# DNA-3-methyladenine glycosylase I and a helical minibinder: a study in side-chain exchange

The target is DNA-3-methyladenine glycosylase I, from the Terrabacteria group.

Target sequence: MIVPKIGLMHDHQQPAKPEALSGYLEALARVVFSTGISWRVVDAKWPSIQAAYQGFDPARVAGMDDDGLDRLMADTRVIRNRRKLEAIRSNAARMLELDAENGGFDRYLDRLGDYDATRKDLHKQFAFVGDSGAWLFLWMVGRSVPPHDPGG

Starting minibinder: GEEEEEEKLEELLEYLRNLIAKAEPKFSEKKKKELKRIARWFKKELERAKTLEEKIKVVVDVILDNIFELMDDPEESQKEFFEFLERLKSQ

Backbone model:
């Protein structure tokens, strides 16, 4: 008796809205790392990824230079995919811009309208965020989502 | 012993070569460029590894972290790889 992948998301308690921007960035980074890798593999590595990113401070992540990315590429605690590490850095920078421009990342999300508009904007603004990624991100940050992951 | 570990490394390298050989002809130019970047990094990490165990980890990690996202069906490719790893462990 195995609950389907989408059913597992419905059976788990949805996380509460993050208290800080770092929580939004961490959720987004999880979406990026999960692209093309089983959720279970990412889950197993997540405590060590959290440690490597020191709690996902957005300014620190956005400000990481190429030497910093090189150090992560040598760090067995993370998923060592250069494109994804670069994406997490640029996504952090974009998240900081949206946070500043809208008086809060929550307010940015509030201004986008319904789920379809929000999904499309997340895909436009952030790297490695497709339909499934947008659904998962919104679910992880305590936002309303349709009952089924459309990518999944 | 070390002979077993060397054989496991060789089998993993062959698995990686076969995985790429089957998929690469269908890769876009963007994917081919990315594969070259991955290969350069992989070569450096493999040279940096000092033990057979470390080299085995480098090969497993490049497959898990980089190669599956290039495949047409990453989930199926991962399932096949984990089945292969189970067979490798039982040798």

All structures and affinity changes described here were computed, not measured, and experiments might show something different.

## 1. L64P/D65R

Relative to the working design, L64P/D65R was predicted to make the interaction with the target much weaker. Both residues sit on the binder's third helix. Leu64 only grazed the target's Ile37, but Asp65 packed against Ile79, its side chain hydrogen-bonded to the backbone of Arg80, and its own backbone bonded to Asn81. The model could not place the variant reliably, so its new contacts are unknown. Proline fits poorly within a helix, and arginine brings positive charge towards the target's Arg80; either could be responsible. The starting design stayed in place.

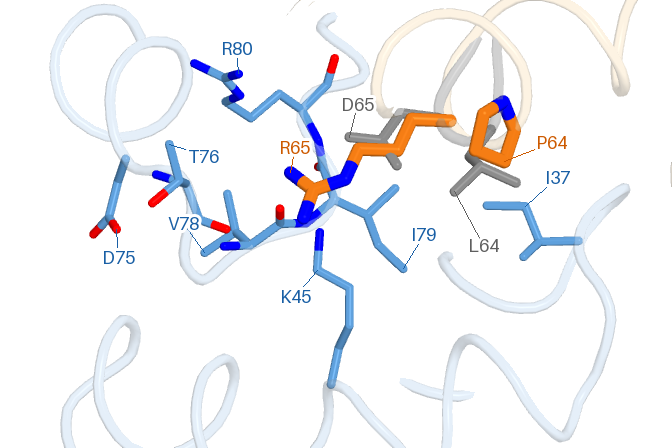
Close-up of L64P and D65R, laid onto the earlier design's pose, with old side chains gray, new ones orange and target residues, including Lys45, Ile79 and Arg80, blue. The close-ups each come from a single predicted structure, whose polar contacts are dashed; a bond that most other predictions lack is treated as absent in the text.

## 2. D61E/D65E

Introduced into the binder, D61E/D65E gave a predicted affinity that was improved. Both edits lengthen an acidic side chain on helix 3 by one carbon. Residue 61 kept its salt bridge to the target's Arg80. Residue 65 kept its contacts with Ile79, Arg80 and Asn81 and added a salt bridge to Lys45. The longer glutamate probably reaches this second basic residue more easily, though the two edits were not separated. Both were carried forward into the working design.

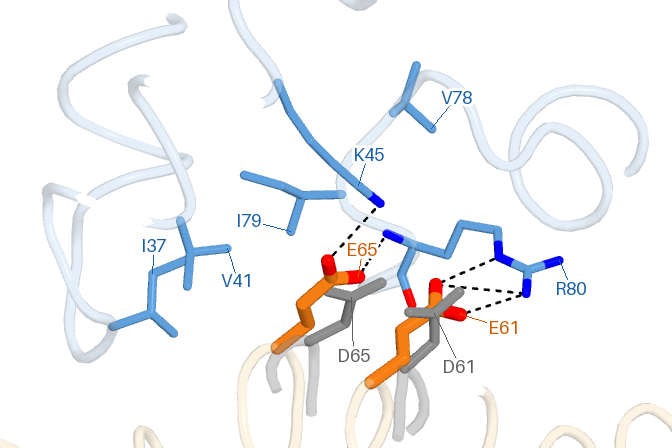
Close-up of D61E and D65E beside the target's Lys45, Ile79 and Arg80.

## 3. N66Y/Q78F

For N66Y/Q78F, the call on predicted affinity was sharply down. On helix 3, Asn66 had hydrogen-bonded to the backbone of the target's Arg80 and packed against Asn81. On helix 4, Gln78 had bonded to the backbones of Gly36 and Ser38 while resting on Ile37 and Ser38. No dependable arrangement was found for the variant. Both edits replace a compact or flexible amide with a bulky aromatic ring, which may not fit where those amides met the target's backbone. The working design was unchanged.

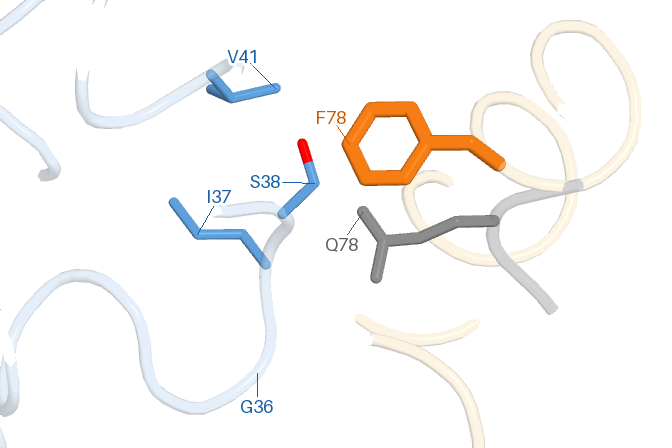
Close-up of Q78F near the target's Gly36, Ile37 and Ser38.

## 4. E34D/E69Q

Against the target, the E34D/E69Q variant was predicted to perform about on par with the working design. On helix 2, Glu34 had packed against the target's Arg83; Asp34 formed a salt bridge with it. On helix 3, Glu69 had hydrogen-bonded to Asn81 and paired with Arg83 and Lys84. Neutral Gln69 lost those contacts and bonded instead to the backbone of Thr35. The new salt bridge at 34 may have offset the charge lost at 69. Neither edit was kept.

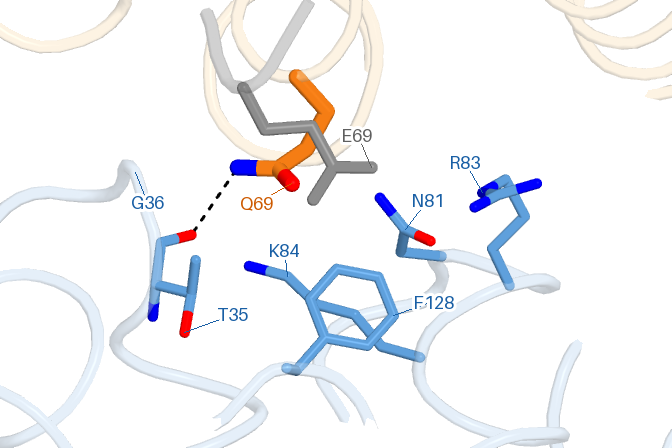
Close-up of E69Q near the target's Thr35, Asn81, Arg83 and Lys84.

## 5. E24F/V59K

Relative to the working design, E24F/V59K was predicted to make the interaction with the target weaker. Position 24 lies on helix 1 and position 59 on helix 3, and neither had a steady contact with the target before or after the change. The interface therefore does not explain the result. One possibility is that lysine, being charged, disturbs the binder's own packing where valine had been. The working design remained as it was.

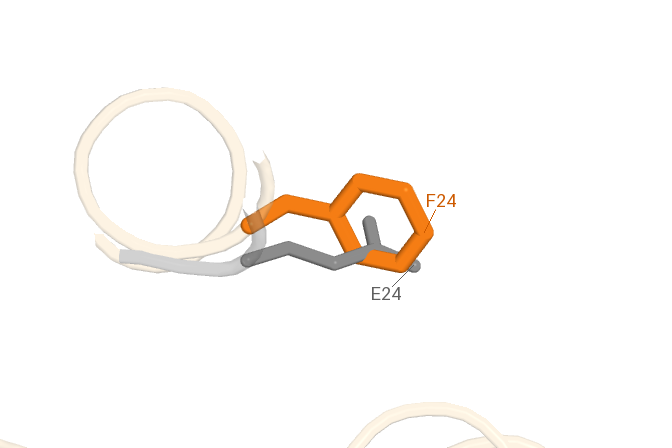
Close-up of E24F, where no target residue is close enough to be drawn.

## 6. E61M/E69K

Introduced into the binder, E61M/E69K gave a predicted affinity that was severely compromised. Both positions are on helix 3. Glu61 had paired with the target's Arg80, while Glu69 had bonded to Asn81 and formed salt bridges with Arg83 and Lys84. The variant's placement was too uncertain to read new contacts. Methionine cannot replace a salt bridge, and lysine carries the same charge as the basic residues that Glu69 had faced, so a loss of charge matching is the likely theme. Both edits were dropped.

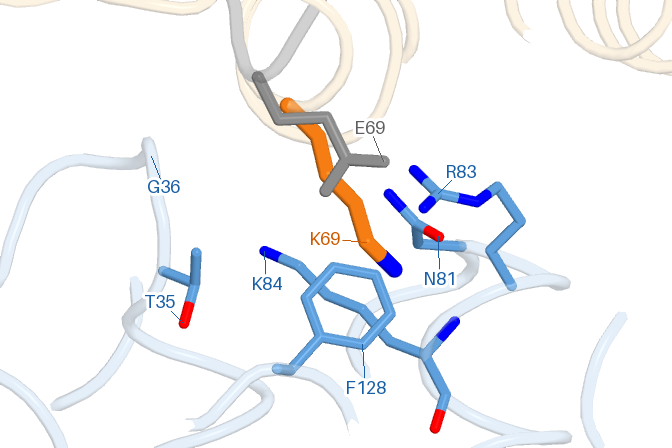
Close-up of E69K, laid onto the earlier design's pose, near the target's Asn81, Arg83 and Lys84.

## 7. E7K/S28N

For E7K/S28N, the call on predicted affinity was up. Residue 7 is on helix 1 and residue 28 in a loop, and neither touched the target steadily before or after. The recorded differences lay elsewhere: the binder's Gln78 lost its packing on the target's Ile37 and its hydrogen bond to the backbone of Ser38. Those are losses, so the contacts do not account for the gain. Both edits nevertheless entered the working design.

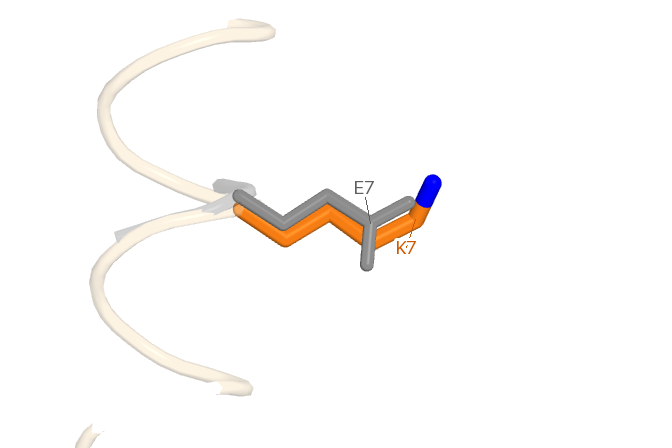
Close-up of E7K, where no target residue is close enough to be drawn.

## 8. W41K/E61D

Against the target, the W41K/E61D variant was predicted to perform far worse than the working design. Trp41, on helix 2, had packed on the target's Met73 and Arg80 and hydrogen-bonded to the backbone of Met73. Glu61, on helix 3, had paired with both Lys45 and Arg80. The model gave no trustworthy placement for the variant. Lysine lacks tryptophan's broad aromatic surface and adds positive charge near Arg80, a plausible cause, although the shortened acid at 61 may also have contributed. The working design stood.

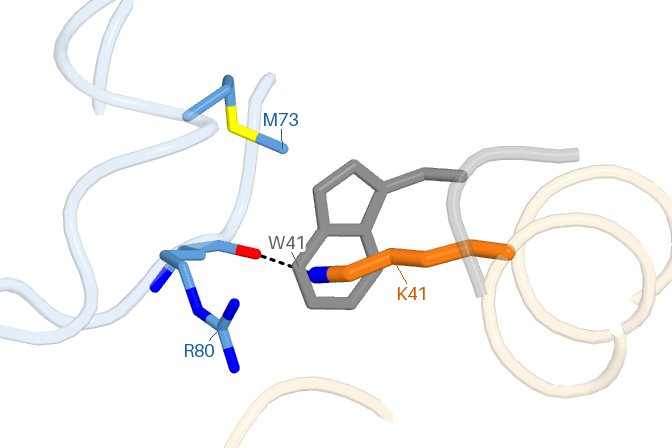
Close-up of W41K near the target's Met73 and Arg80.

## 9. E34M/W41R

Relative to the working design, E34M/W41R was predicted to make the interaction with the target much weaker. Both edits are on helix 2. Glu34 had packed on the target's Arg83, and Trp41 had covered Met73 and Arg80 while bonding to the backbone of Met73. Again the variant's position on the target was unclear. Together the edits remove a negative charge near Arg83 and put a positive one near Arg80, which would suit this basic surface poorly. Neither was retained.

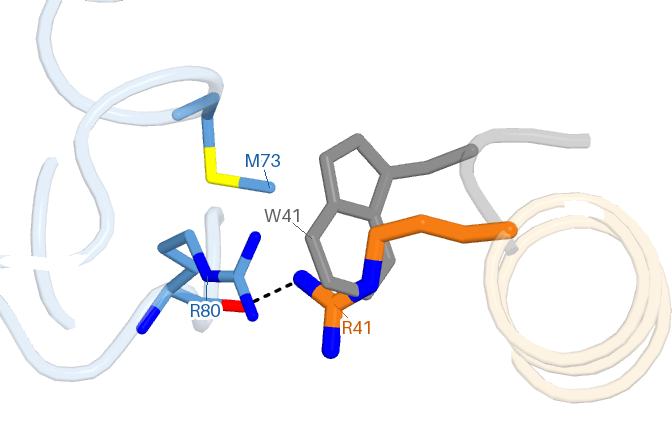
Close-up of W41R near the target's Met73 and Arg80.

## 10. E34F/F82E

Introduced into the binder, E34F/F82E gave a predicted affinity that was severely compromised. On helix 2, Phe34 still packed on the target's Arg83, as Glu34 had. On helix 4, Phe82 had packed on Ser38, and Glu82 made no steady contact. Nearby, Gln78 exchanged its hydrogen bond to the backbone of Gly36 for one to the backbone of Ser38. The lost aromatic contact at 82 may matter, but so may the lost charge at 34. The working design was unchanged.

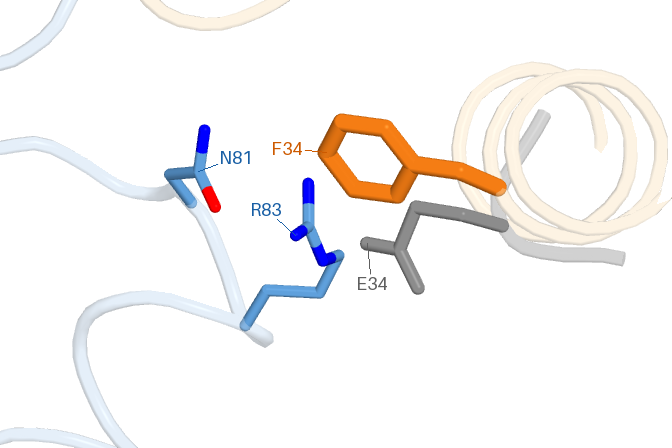
Close-up of E34F near the target's Asn81 and Arg83.

## 11. N66D/E69K

For N66D/E69K, the call on predicted affinity was sharply down. Both residues are on helix 3. Asn66 had bonded to the backbone of the target's Arg80 and packed on Asn81; Glu69 had bonded to Asn81, paired with Arg83 and packed on Lys84. The variant could not be positioned with any certainty. Lysine at 69 would meet like charges on Arg83 and Lys84, a likely source of repulsion, but the effect of N66D was not isolated. Both edits were set aside.

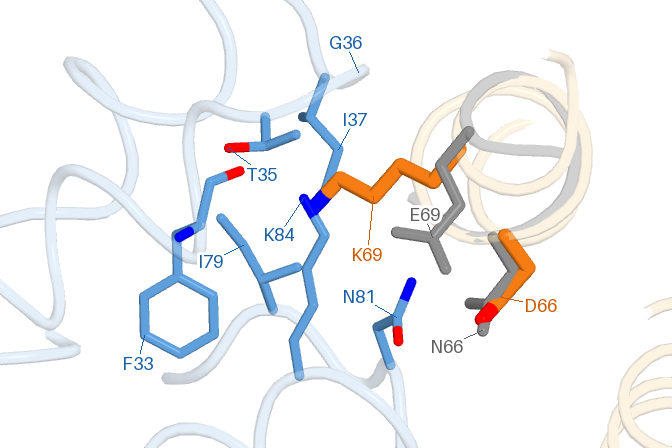
Close-up of N66D and E69K, laid onto the earlier design's pose, near the target's Gly36, Asn81 and Lys84.

## 12. A39L/Q78N

Against the target, the A39L/Q78N variant was predicted to perform better than the working design. Residue 39, on helix 2, had no steady target contact as alanine or as leucine. On helix 4, the shorter Asn78 kept its packing on the target's Ser38 but lost Gln78's hydrogen bond to the backbone of Gly36. Phe82 shifted from Ser38 to Arg40. That new contact may help, but the contacts do not settle which edit mattered. Both joined the working design.

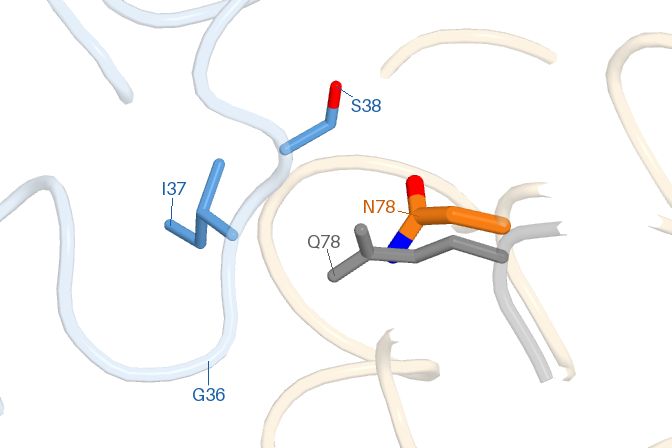
Close-up of Q78N near the target's Gly36, Ile37 and Ser38.

## 13. E34R/E65K

Relative to the working design, E34R/E65K was predicted to make the interaction with the target much weaker. Glu34, on helix 2, had packed on the target's Arg83. Glu65, on helix 3, had paired with Lys45, packed on Ile79 and bonded to the backbone of Arg80, with its own backbone bonded to Asn81. The variant yielded no reliable placement. Both edits turn an acid into a base beside basic target residues, so repulsion is the likely reason. The working design was kept.

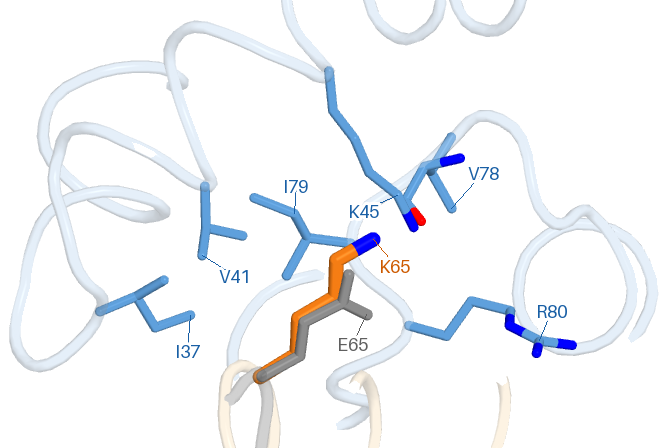
Close-up of E65K, laid onto the earlier design's pose, near the target's Lys45, Ile79 and Arg80.

## 14. R37D/N78L

Introduced into the binder, R37D/N78L gave a predicted affinity that was severely compromised. On helix 2, Arg37 had paired with the target's Glu86 and packed on Arg82 despite their like charges; Asp37 had no steady contact. On helix 4, Leu78 still packed on Ser38. Glu34 gained a salt bridge with Arg83, but Lys30 came close to that same arginine, Glu69 lost its packing on Lys84, and Phe82 left Arg40. Aspartate's negative charge would be unwelcome near Glu86, which may be part of the cause. Neither edit was adopted.

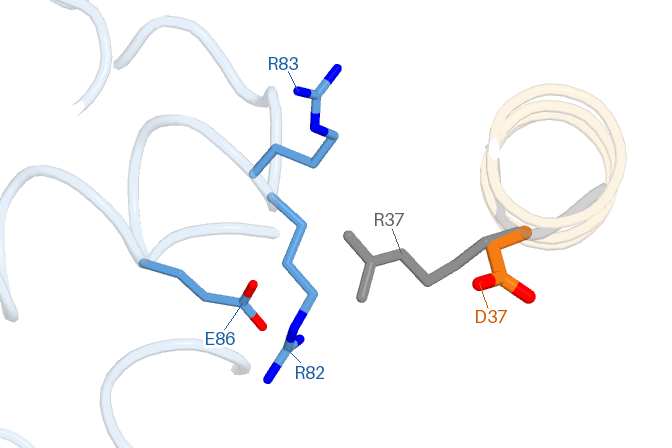
Close-up of R37D near the target's Arg82, Arg83 and Glu86.

## 15. R37H/L64F

For R37H/L64F, the call on predicted affinity was flat, or nearly so. His37 lost Arg37's contacts with the target's Arg82 and Glu86, and the binder's Lys30 moved close to Arg83, a like charge. On helix 3, Phe64 packed on Val41 just as Leu64 had. The salt bridge from Arg37 therefore seems dispensable in this pairing, perhaps because it came with a like-charged neighbor in Arg82. The working design was left alone.

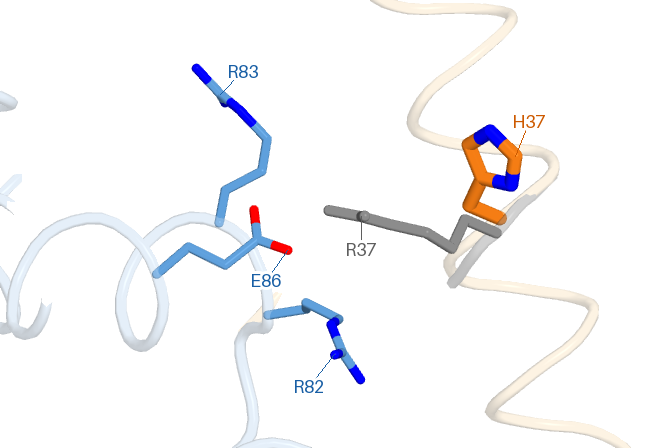
Close-up of R37H near the target's Arg82, Arg83 and Glu86.

## 16. R37M/E45D

Against the target, the R37M/E45D variant was predicted to perform worse than the working design. Met37 made no steady contact, while Asp45, also on helix 2, kept Glu45's salt bridge with the target's Arg80. Elsewhere, Trp41 lost its hydrogen bond to the backbone of Met73 and Glu61 its pairing with Arg80. Glu75 gained a salt bridge with Lys5 and Phe82 packed on Ser38, but Lys30 approached Arg83. The weakened hold on Arg80 and Met73 may explain the drop, though neither edit can be singled out. The working design did not change.

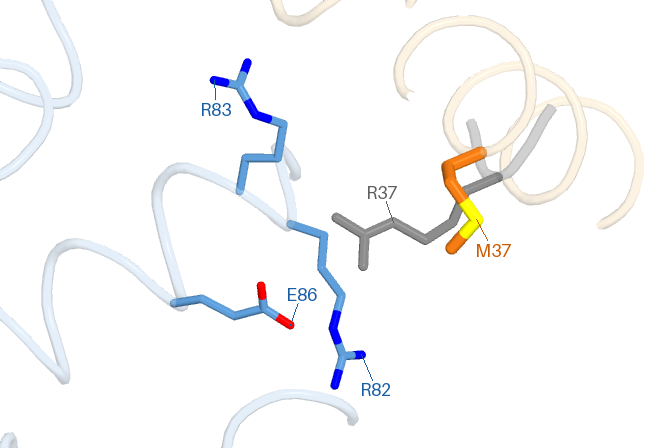
Close-up of R37M near the target's Arg82, Arg83 and Glu86.

## The final design

The best design overall was the one reached with A39L/Q78N. It differs from the starting binder by E7K, S28N, A39L, D61E, D65E and Q78N, and its predicted affinity was far better.

Final minibinder: GEEEEEKKLEELLEYLRNLIAKAEPKFNEKKKKELKRILRWFKKELERAKTLEEKIKVVVEVILENIFELMDDPEESNKEFFEFLERLKSQ

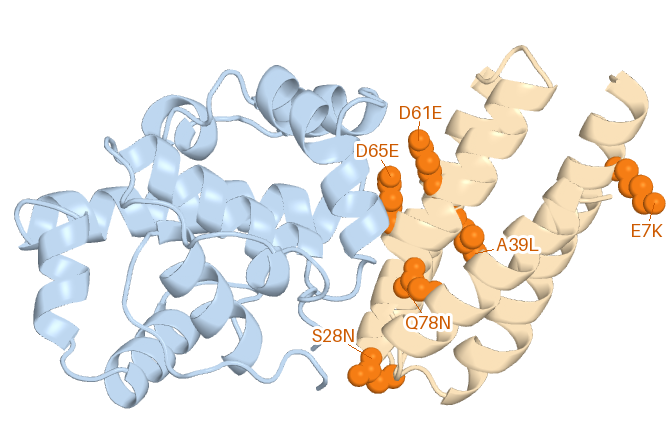
The whole final complex, with the target pale blue, the binder pale orange and the side chains that differ from the start shown as orange spheres.

## What this target wants from a binder

The predictions favor an acidic binder face against the target's basic surface. Glutamates at 61 and 65 suit Lys45 and Arg80, and an acid at 45 also pairs with Arg80. Position 34, near Arg83, tolerated aspartate; methionine, phenylalanine and arginine appeared only in variants that fared far worse, always with a second edit. At 69, glutamine was tolerated alongside E34D, whereas lysine twice accompanied a large loss. Basic side chains at these acidic positions are best avoided.

Position 41 favors tryptophan, whose aromatic surface covers Met73 and Arg80; both basic replacements coincided with large losses. Asn66 is best left alone, since neither tyrosine nor aspartate came through well, though neither was tested by itself. On helix 4, a small amide at 78 beside Ser38 looks preferable to phenylalanine or leucine, and an aromatic residue at 82 preferable to glutamate, with the same caution about paired edits.

Position 37 is more forgiving: histidine held level in one pairing, while aspartate and methionine came with losses. At 64, leucine and phenylalanine both packed on Val41, but proline is a poor choice for a helix. Finally, edits away from the interface also accompanied gains and losses that the contacts leave unexplained, so a residue that does not touch the target should not be assumed to be neutral.